# Nanobody edits against an HTH asnC-type protein

The target is an HTH asnC-type domain-containing protein from the TACK group.

Target sequence, possibly a single domain: MVETLDRKLLAKLLENSRTPIYKMAEELGVTRQTLSKKLKKLEKEYSLKYTVLPDLKKLGLNLKAYVLLSITSSDEARRKVETKIRKMKEIAQAHYIYGRFDMLLEVLVKDRDELSKLIDVLHETEGVQETETYIVREEVKYKPMDPLLKAMKDRKK

Starting nanobody, numbered sequentially rather than by an antibody scheme: QVQLVESGGGLVQAGGTLKLSCAASGSTFNINAMAWYRQAPGKQRELVASIRSSGITRYADSVKGRFTISKDNAENTLYLRMNSLKPEDTAVYYCKARDMTEYRARNYWGQGTQVTVSS

Here is the predicted structure of the unmutated complex.
């Protein structure tokens, strides 16, 4: 029962953070003043960040790829690869993984020419041994907050 | 699988010439880029020259006009002709190849060959 309003408010924000306060208050059965205070508390407590997620294809980033990357076992080489990856703006995400490869990269670029240049840069970086590239053909789902939204809508104690 | 074997290193007087070779064996894949690197004692490995399958070459400033990189595509053999050698060129020279088959790319390195330039 405690935090039920917190979960419902967060769910509303995850669905559309630009919903007017009066509308969220009406839907949640509270006053605008109560909701406004709760929102400020949530923003601080959970360090909420507001941004926009535009349609990247309409802005010219038409190619998404996932790149698996293997690195020599040297600690120095790994640090150099990490430093290089952090500077590469074409790389949206980078993760160490378990398995045959060491890292998984999410890459967003304009076209295949830019992808090829990015692969060249990776292979010129000390420590990089192998890459395997998977170009996204079709995006079936991109809802990164759906799991959190599901958890926030659960009302069980 | 690609194995790279360098040869042609040795001792030479300043102003001399050497030709390094790097033979790629077991190459059932597409070698689309090859390069020479060098490492002097106590220094980081540095790019000397590179060549792409397109024929585009790149040289380190310190060797421009003196060194020539070339590749025999039929033999998958990389060469480095080094003219006007200087004591500063003393290093272990390594061959690097990138094998690329469709969406996979892998770097291979040779064991290195020593070049020593005496004054």
């Amino acid at each position: 029962m405690v935090e039920t309003l917190d979960r419902k408010l967060l769910a509303k924000l995850l669905e559309n953070s630009r919903t007017p306060i009066y509308k969220m208050a009406e839907e949640l059965g509270v006053t605008r003043q109560t909701l406004s205070k709760k929102l400020k508390k949530l923003e601080k407590e959970y360090s909420l960040k507001y941004t926009v997620l535009p349609d990247l294809k309409k802005l010219g980033l038409n190619l998404k790829a996932y790149v698996l990357l293997s690195i020599t076992s040297s600690d120095e080489a790994r640090r150099k690869v990490e430093t290089k990856i952090r500077k590469m703006k074409e790389i949206a995400q980078a993760h160490y993984i378990y398995g045959r490869f060491d890292m998984l990269l999410e890459v967003l670029v304009k076209d295949r020419d830019e992808l090829s240049k990015l692969i060249d840069v990776l292979h010129e970086t000390e420590g990089v041994q192998e890459t395997e590239t998977y170009i996204v053909r079709e995006e079936v789902k991109y809802k990164p907050m759906d799991p959190l939204l599901k958890a926030m809508k659960d009302r069980k104690k | 699988q690609v194995q790279l074997v360098e040869s042609g290193g040795g001792l030479v007087q300043a102003g001399g010439t050497l030709k390094l070779s790097c033979a790629a064996s077991g190459s059932t894949f597409n070698i689309n880029a090859m390069a020479w690197y060098r490492q002097a004692p106590g220094k980081q490995r540095e790019l000397v020259a590179s060549i792409r399958s397109s024929g585009i070459t790149r040289y380190a400033d310190s060797v421009k006009g003196r060194f020539t990189i070339s590749k025999d595509n039929a033999e998958n053999t990389l060469y480095l002709r080094m003219n006007s050698l200087k004591p500063e060129d003393t290093a272990v020279y390594y061959c690097k190849a990138r094998d690329m088959t469709e969406y996979r790319a892998r770097n291979y390195w040779g064991q290195g060959t020593q070049v020593t330039v005496s004054s």

All structures and binding effects here are computed, not measured.

## CDR1 and the target helix

Suppose A33->Y is introduced into the binder's CDR1, where A33 makes no steady target contact. What happens to predicted binding?

It improves, and this variant becomes the reference, the design that further edits build on and are compared with. Y33 just grazes target E124. The larger ring may fill space beside that helix, though so faint a contact explains little.

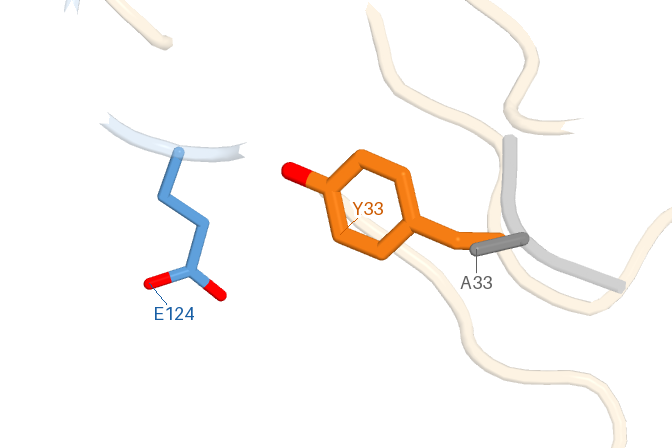
A33->Y near target E124, with the old side chain gray, the new one orange and target residues blue. Throughout, dashed lines are the polar contacts of just the one model drawn; the text goes by what most predictions agree on, which may be fewer bonds.

## CDR3 along the target strand

Binder R104 rests against E132 on a target strand. With R104->T, does predicted binding drop?

Yes, steeply, and the variant has no reliable modelled placement. Threonine lacks the length and positive charge that probably suit this acidic strand.

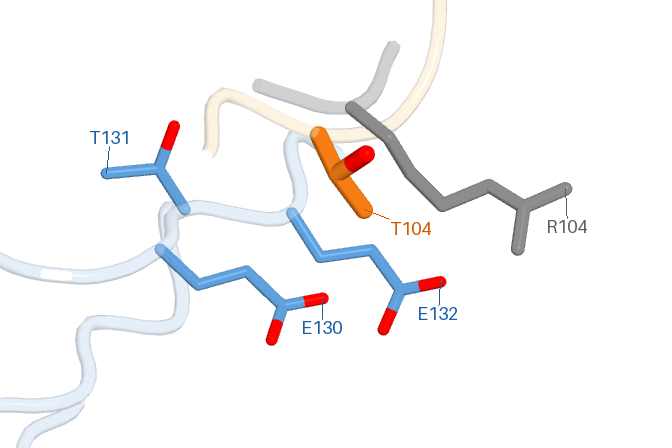
R104->T overlaid on the reference pose, near target E130, T131 and E132.

Binder R106 lies against target E130. Is any binding benefit expected from R106->K?

No benefit and no harm, so the reference keeps arginine. K106 lies against E130 too, suggesting that either long, positive side chain serves.

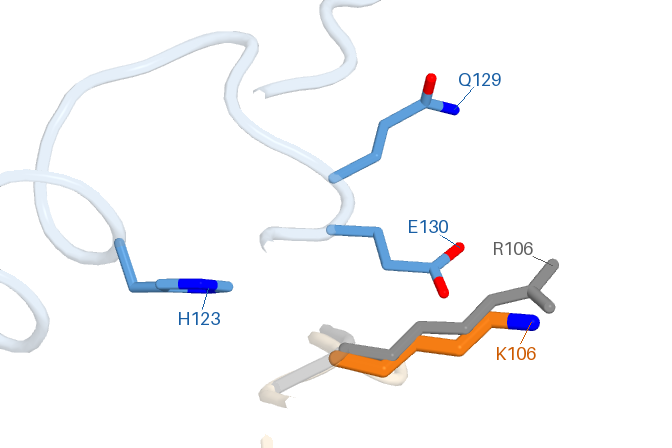
R106->K near target H123, Q129 and E130.

Binder Y103 shares a backbone hydrogen bond with target T133. With Y103->T, is the binder predicted to hold on more firmly?

No, about as firmly as before, and the edit is not kept. T103 makes the same bond, which evidently needs no aromatic ring.

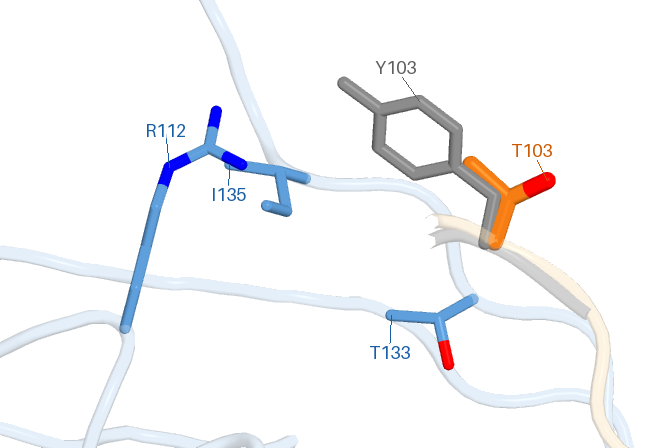
Y103->T near target R112, T133 and I135.

Binder R98 forms a salt bridge with target D120 and leans on H123, while Y103 bonds to the strand. How does predicted affinity change with R98->T and Y103->F together?

It rises, and this variant becomes the reference. T98 gives up the bridge but stays against H123. F103 keeps the backbone bond and adds contact with target I135, a plausible partner for a nonpolar ring. Binder Y33 and R52 also settle against target E124 and D120, respectively. Neither edit can be credited alone.

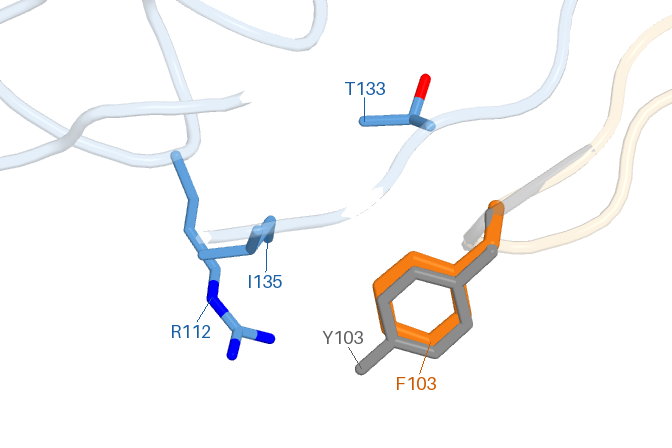
Y103->F near target R112, T133 and I135.

## CDR2 and CDR3 across helix and strand

Binder R58, in CDR2, only brushes target E124, and T98 touches H123. Suppose R58->E and T98->R are introduced. What happens to predicted binding?

It weakens, and the reference stands. R98 regains its bridge to D120, while E58 has no steady contact. Binder M100 and E102 gain packing on target I119 and R112. However, binder Y33 and R52 lose their packing, and framework Q44 loses a hydrogen bond to target K80. Glutamate near the acidic E124 may be unfavorable, or the returning arginine may displace its neighbors.

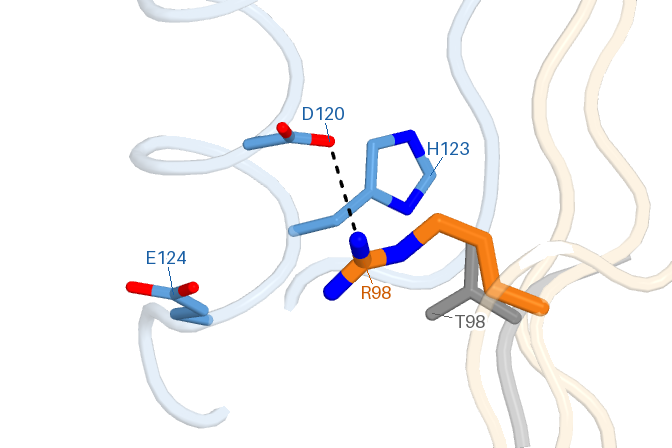
T98->R near target D120, H123 and E124.

Binder T98 touches target H123, and F103 bonds to T133 and packs against I135. With T98->L and F103->P, does predicted binding drop?

Yes, sharply, leaving no dependable model of the complex. Proline has no backbone NH and restricts the chain, so it may disrupt strand pairing. Leucine could also crowd H123.

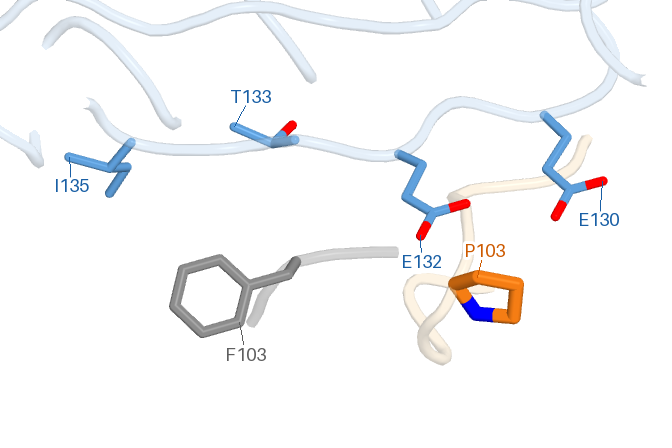
F103->P overlaid on the reference pose, near target E130, E132, T133 and I135.

Binder A105 sits against target H123 and shares a backbone hydrogen bond with T131. Binder R106 touches target E130, close to the like charge of target R100. Is any benefit expected from A105->Y with R106->S?

None. The pair is a severe predicted liability, with no convincing placement. Tyrosine may not fit where alanine nestles, and serine removes a possible repulsion but probably also the contact with E130.

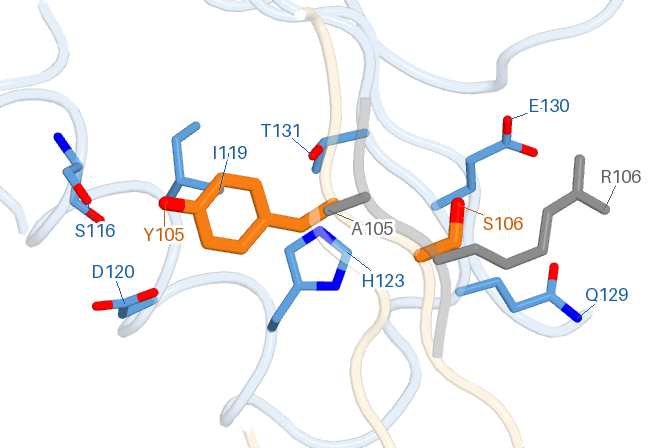
A105->Y and R106->S overlaid on the reference pose, near target I119, H123, E130 and T131.

Binder R52, in CDR2, packs against target D120 and forms salt bridges with D120 and E124. F103 contacts target T133 and I135. With R52->Y and F103->W, is the binder predicted to hold on more firmly?

No, far less firmly, and its position becomes uncertain. Tyrosine cannot replace the salt bridges, a likely cost, though tryptophan may also be too bulky beside I135.

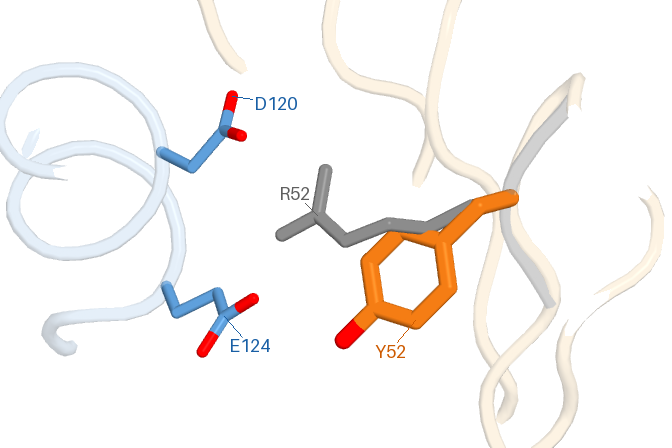
R52->Y overlaid on the reference pose, near target D120 and E124.

Binder R58 skims target E124, while R104 touches E132 and, in this reference, forms a salt bridge with it. How does predicted affinity change with R58->D and R104->W?

It falls a long way, and no trustworthy arrangement emerges. Both edits remove positive charge facing acidic residues. The earlier R104->T result suggests that losing R104 could be enough.

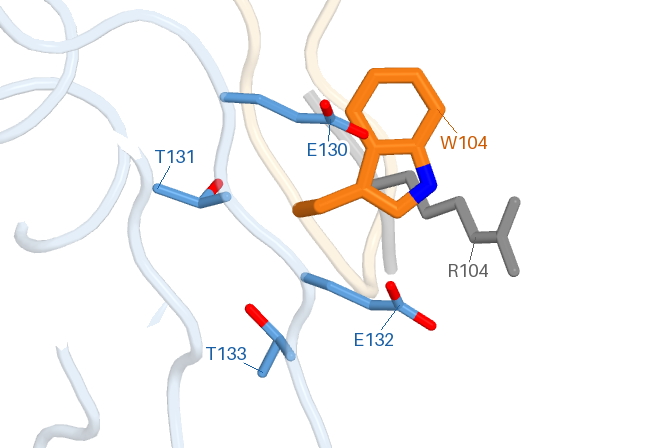
R104->W overlaid on the reference pose, near target E130, T131, E132 and T133.

## The loops facing target R112 to E130

Binder E102, in CDR3, forms a salt bridge with target R112. Suppose E102->I is introduced. What happens to predicted binding?

Probably little, and the reference keeps glutamate. I102 packs against target R112 and L115, and binder M100 gains contact with I119, while binder R104 loses its packing on E132. Nonpolar contact seems to make up for the lost bridge.

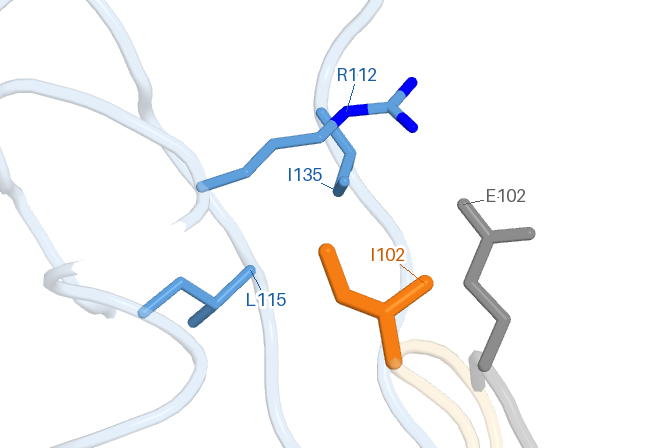
E102->I near target R112, L115 and I135.

Binder T98 rests on target H123, and R106 on E130, near target R100. With T98->M and R106->G, does predicted binding drop?

Yes, heavily, and the complex cannot be modelled with confidence. Glycine removes a side chain and may loosen the paired strand, while methionine may sit poorly at 98. Their effects cannot be separated.

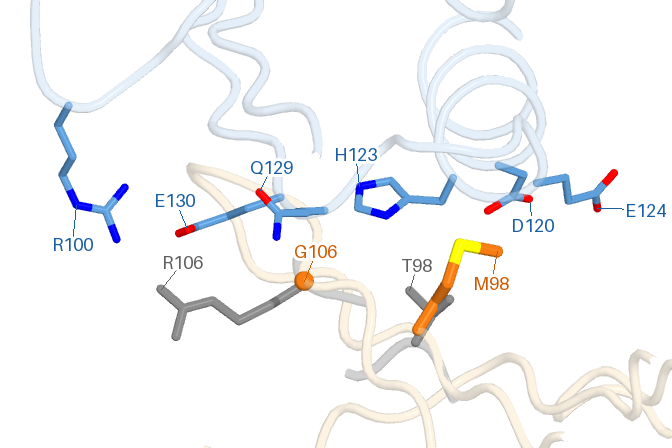
T98->M and R106->G overlaid on the reference pose, near target R100, D120, H123 and E130.

Is any benefit expected from T98->Y alone, at the binder position touching target H123?

None. It is a large predicted liability, with no credible placement. A broad, rigid ring probably fits badly here. Size is not the whole story, since the long but flexible arginine is accommodated.

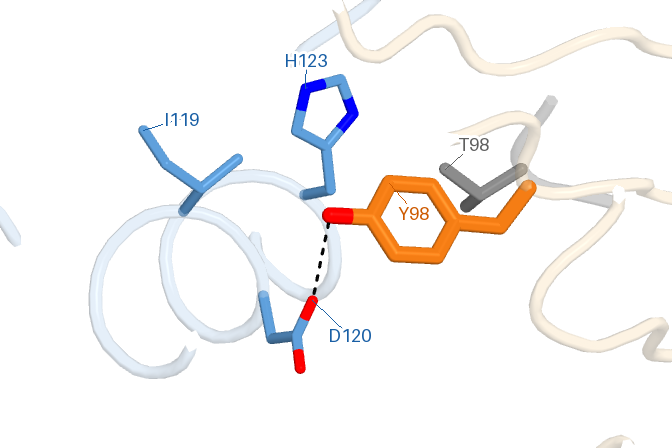
T98->Y near target I119, D120 and H123.

Binder N107 hydrogen-bonds to the side chain of target H123 and the backbones of H123 and V128. It also packs against H123 and Q129 and pairs its backbone with Q129. With N107->Q, is the binder predicted to hold on more firmly?

No, much less firmly, with no well-defined position. Glutamine offers the same amide one carbon farther out, which probably misaligns the hydrogen bonds.

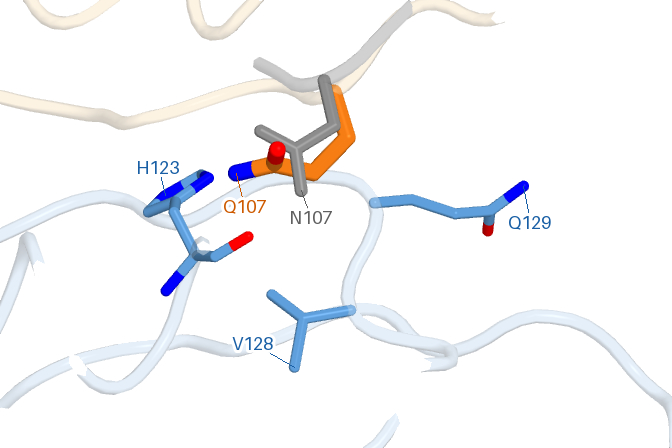
N107->Q overlaid on the reference pose, near target H123, V128 and Q129.

Binder K96 hydrogen-bonds to the backbone of target H123, and A105 contacts H123 and T131. How does predicted affinity change with K96->L and A105->H?

It plunges, and the modelled placement is unreliable. Leucine's side chain cannot donate the hydrogen bond, and histidine may crowd alanine's space. Either could be responsible.

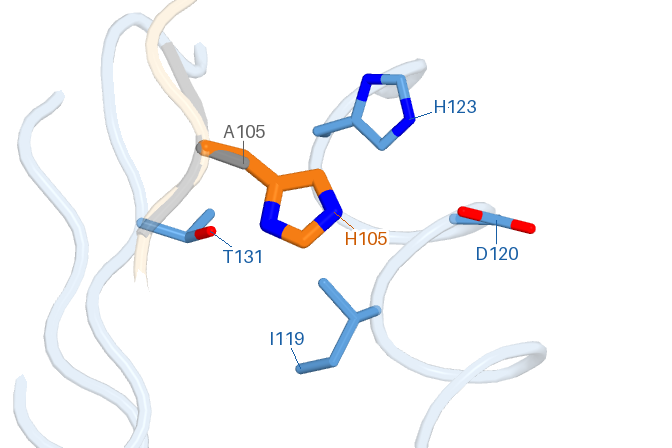
A105->H near target I119, D120, H123 and T131.

Binder F29, in CDR1, has no steady target contact, and binder M100, in CDR3, only grazes target I119 and D120. Suppose F29->S and M100->K are introduced. What happens to predicted binding?

It improves, and this variant becomes the reference. K100 hydrogen-bonds to the side chain and backbone of target S116, packs against I119 and forms a salt bridge with D120. Lysine seems well matched, offering a nonpolar stem and a positive tip. S29 still makes no steady contact, but its share of the gain is untested. Binder E102 gains packing on target R112, while R104 again loses its packing on E132, so that packing alone does not explain the sensitivity of position 104.

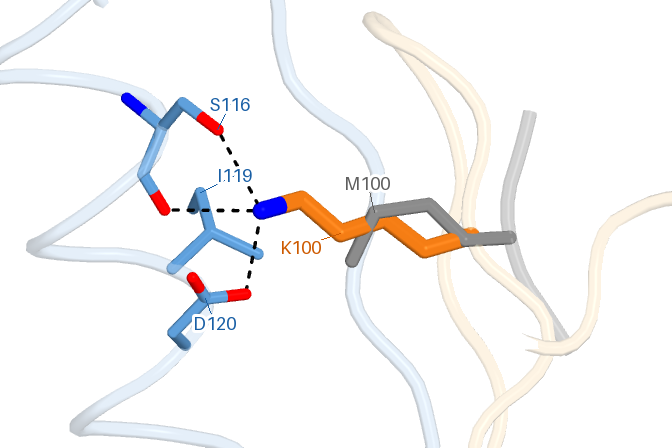
M100->K near target S116, I119 and D120.

## What this target wants from a binder

The best design carries F29->S, A33->Y, R98->T, M100->K and Y103->F. It is predicted to bind far better than the starting nanobody, with a confidently modelled interface.

Final sequence: QVQLVESGGGLVQAGGTLKLSCAASGSTSNINYMAWYRQAPGKQRELVASIRSSGITRYADSVKGRFTISKDNAENTLYLRMNSLKPEDTAVYYCKATDKTEFRARNYWGQGTQVTVSS

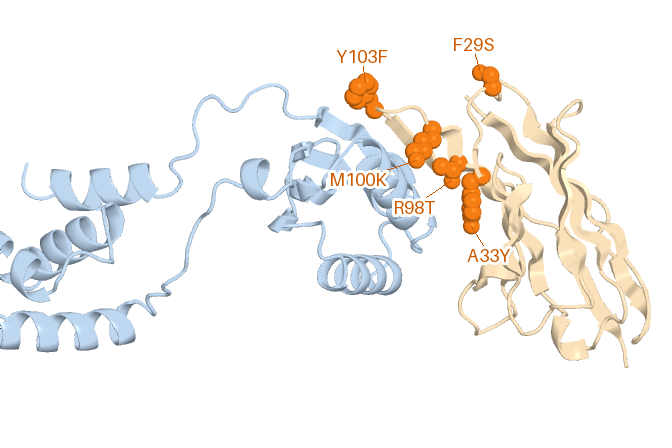
The final complex, with the target pale blue, the binder pale orange and side chains that differ from the start as orange spheres.

The predictions favor positive side chains facing the acidic helix, with binder R52 bridging target D120 and E124, and K100 reaching S116 and D120. Binder Y33 adds packing on E124, and framework Q44 hydrogen-bonds to target E76 and K80.

Around target H123, they favor a close fit from binder K96, a compact T98, a small A105 and asparagine at 107, where even glutamine is poorly tolerated.

Along the strand, they favor backbone pairing of binder 103, 105 and 107 with target T133, T131 and Q129. Phenylalanine at 103 adds contact with I135, though tyrosine and threonine also preserve the pairing. Arginine is preferred at 104, despite showing no steady contact in the final model. Position 106 accepts arginine or lysine, and 102 accepts glutamate or isoleucine.

The clearest predicted liabilities are R104->T, T98->Y and N107->Q, each tested alone. Paired edits also caution, less conclusively, against acids at 58, proline or tryptophan at 103, leucine or methionine at 98, rings at 105, and loss of positive charge at 52, 96 or 106.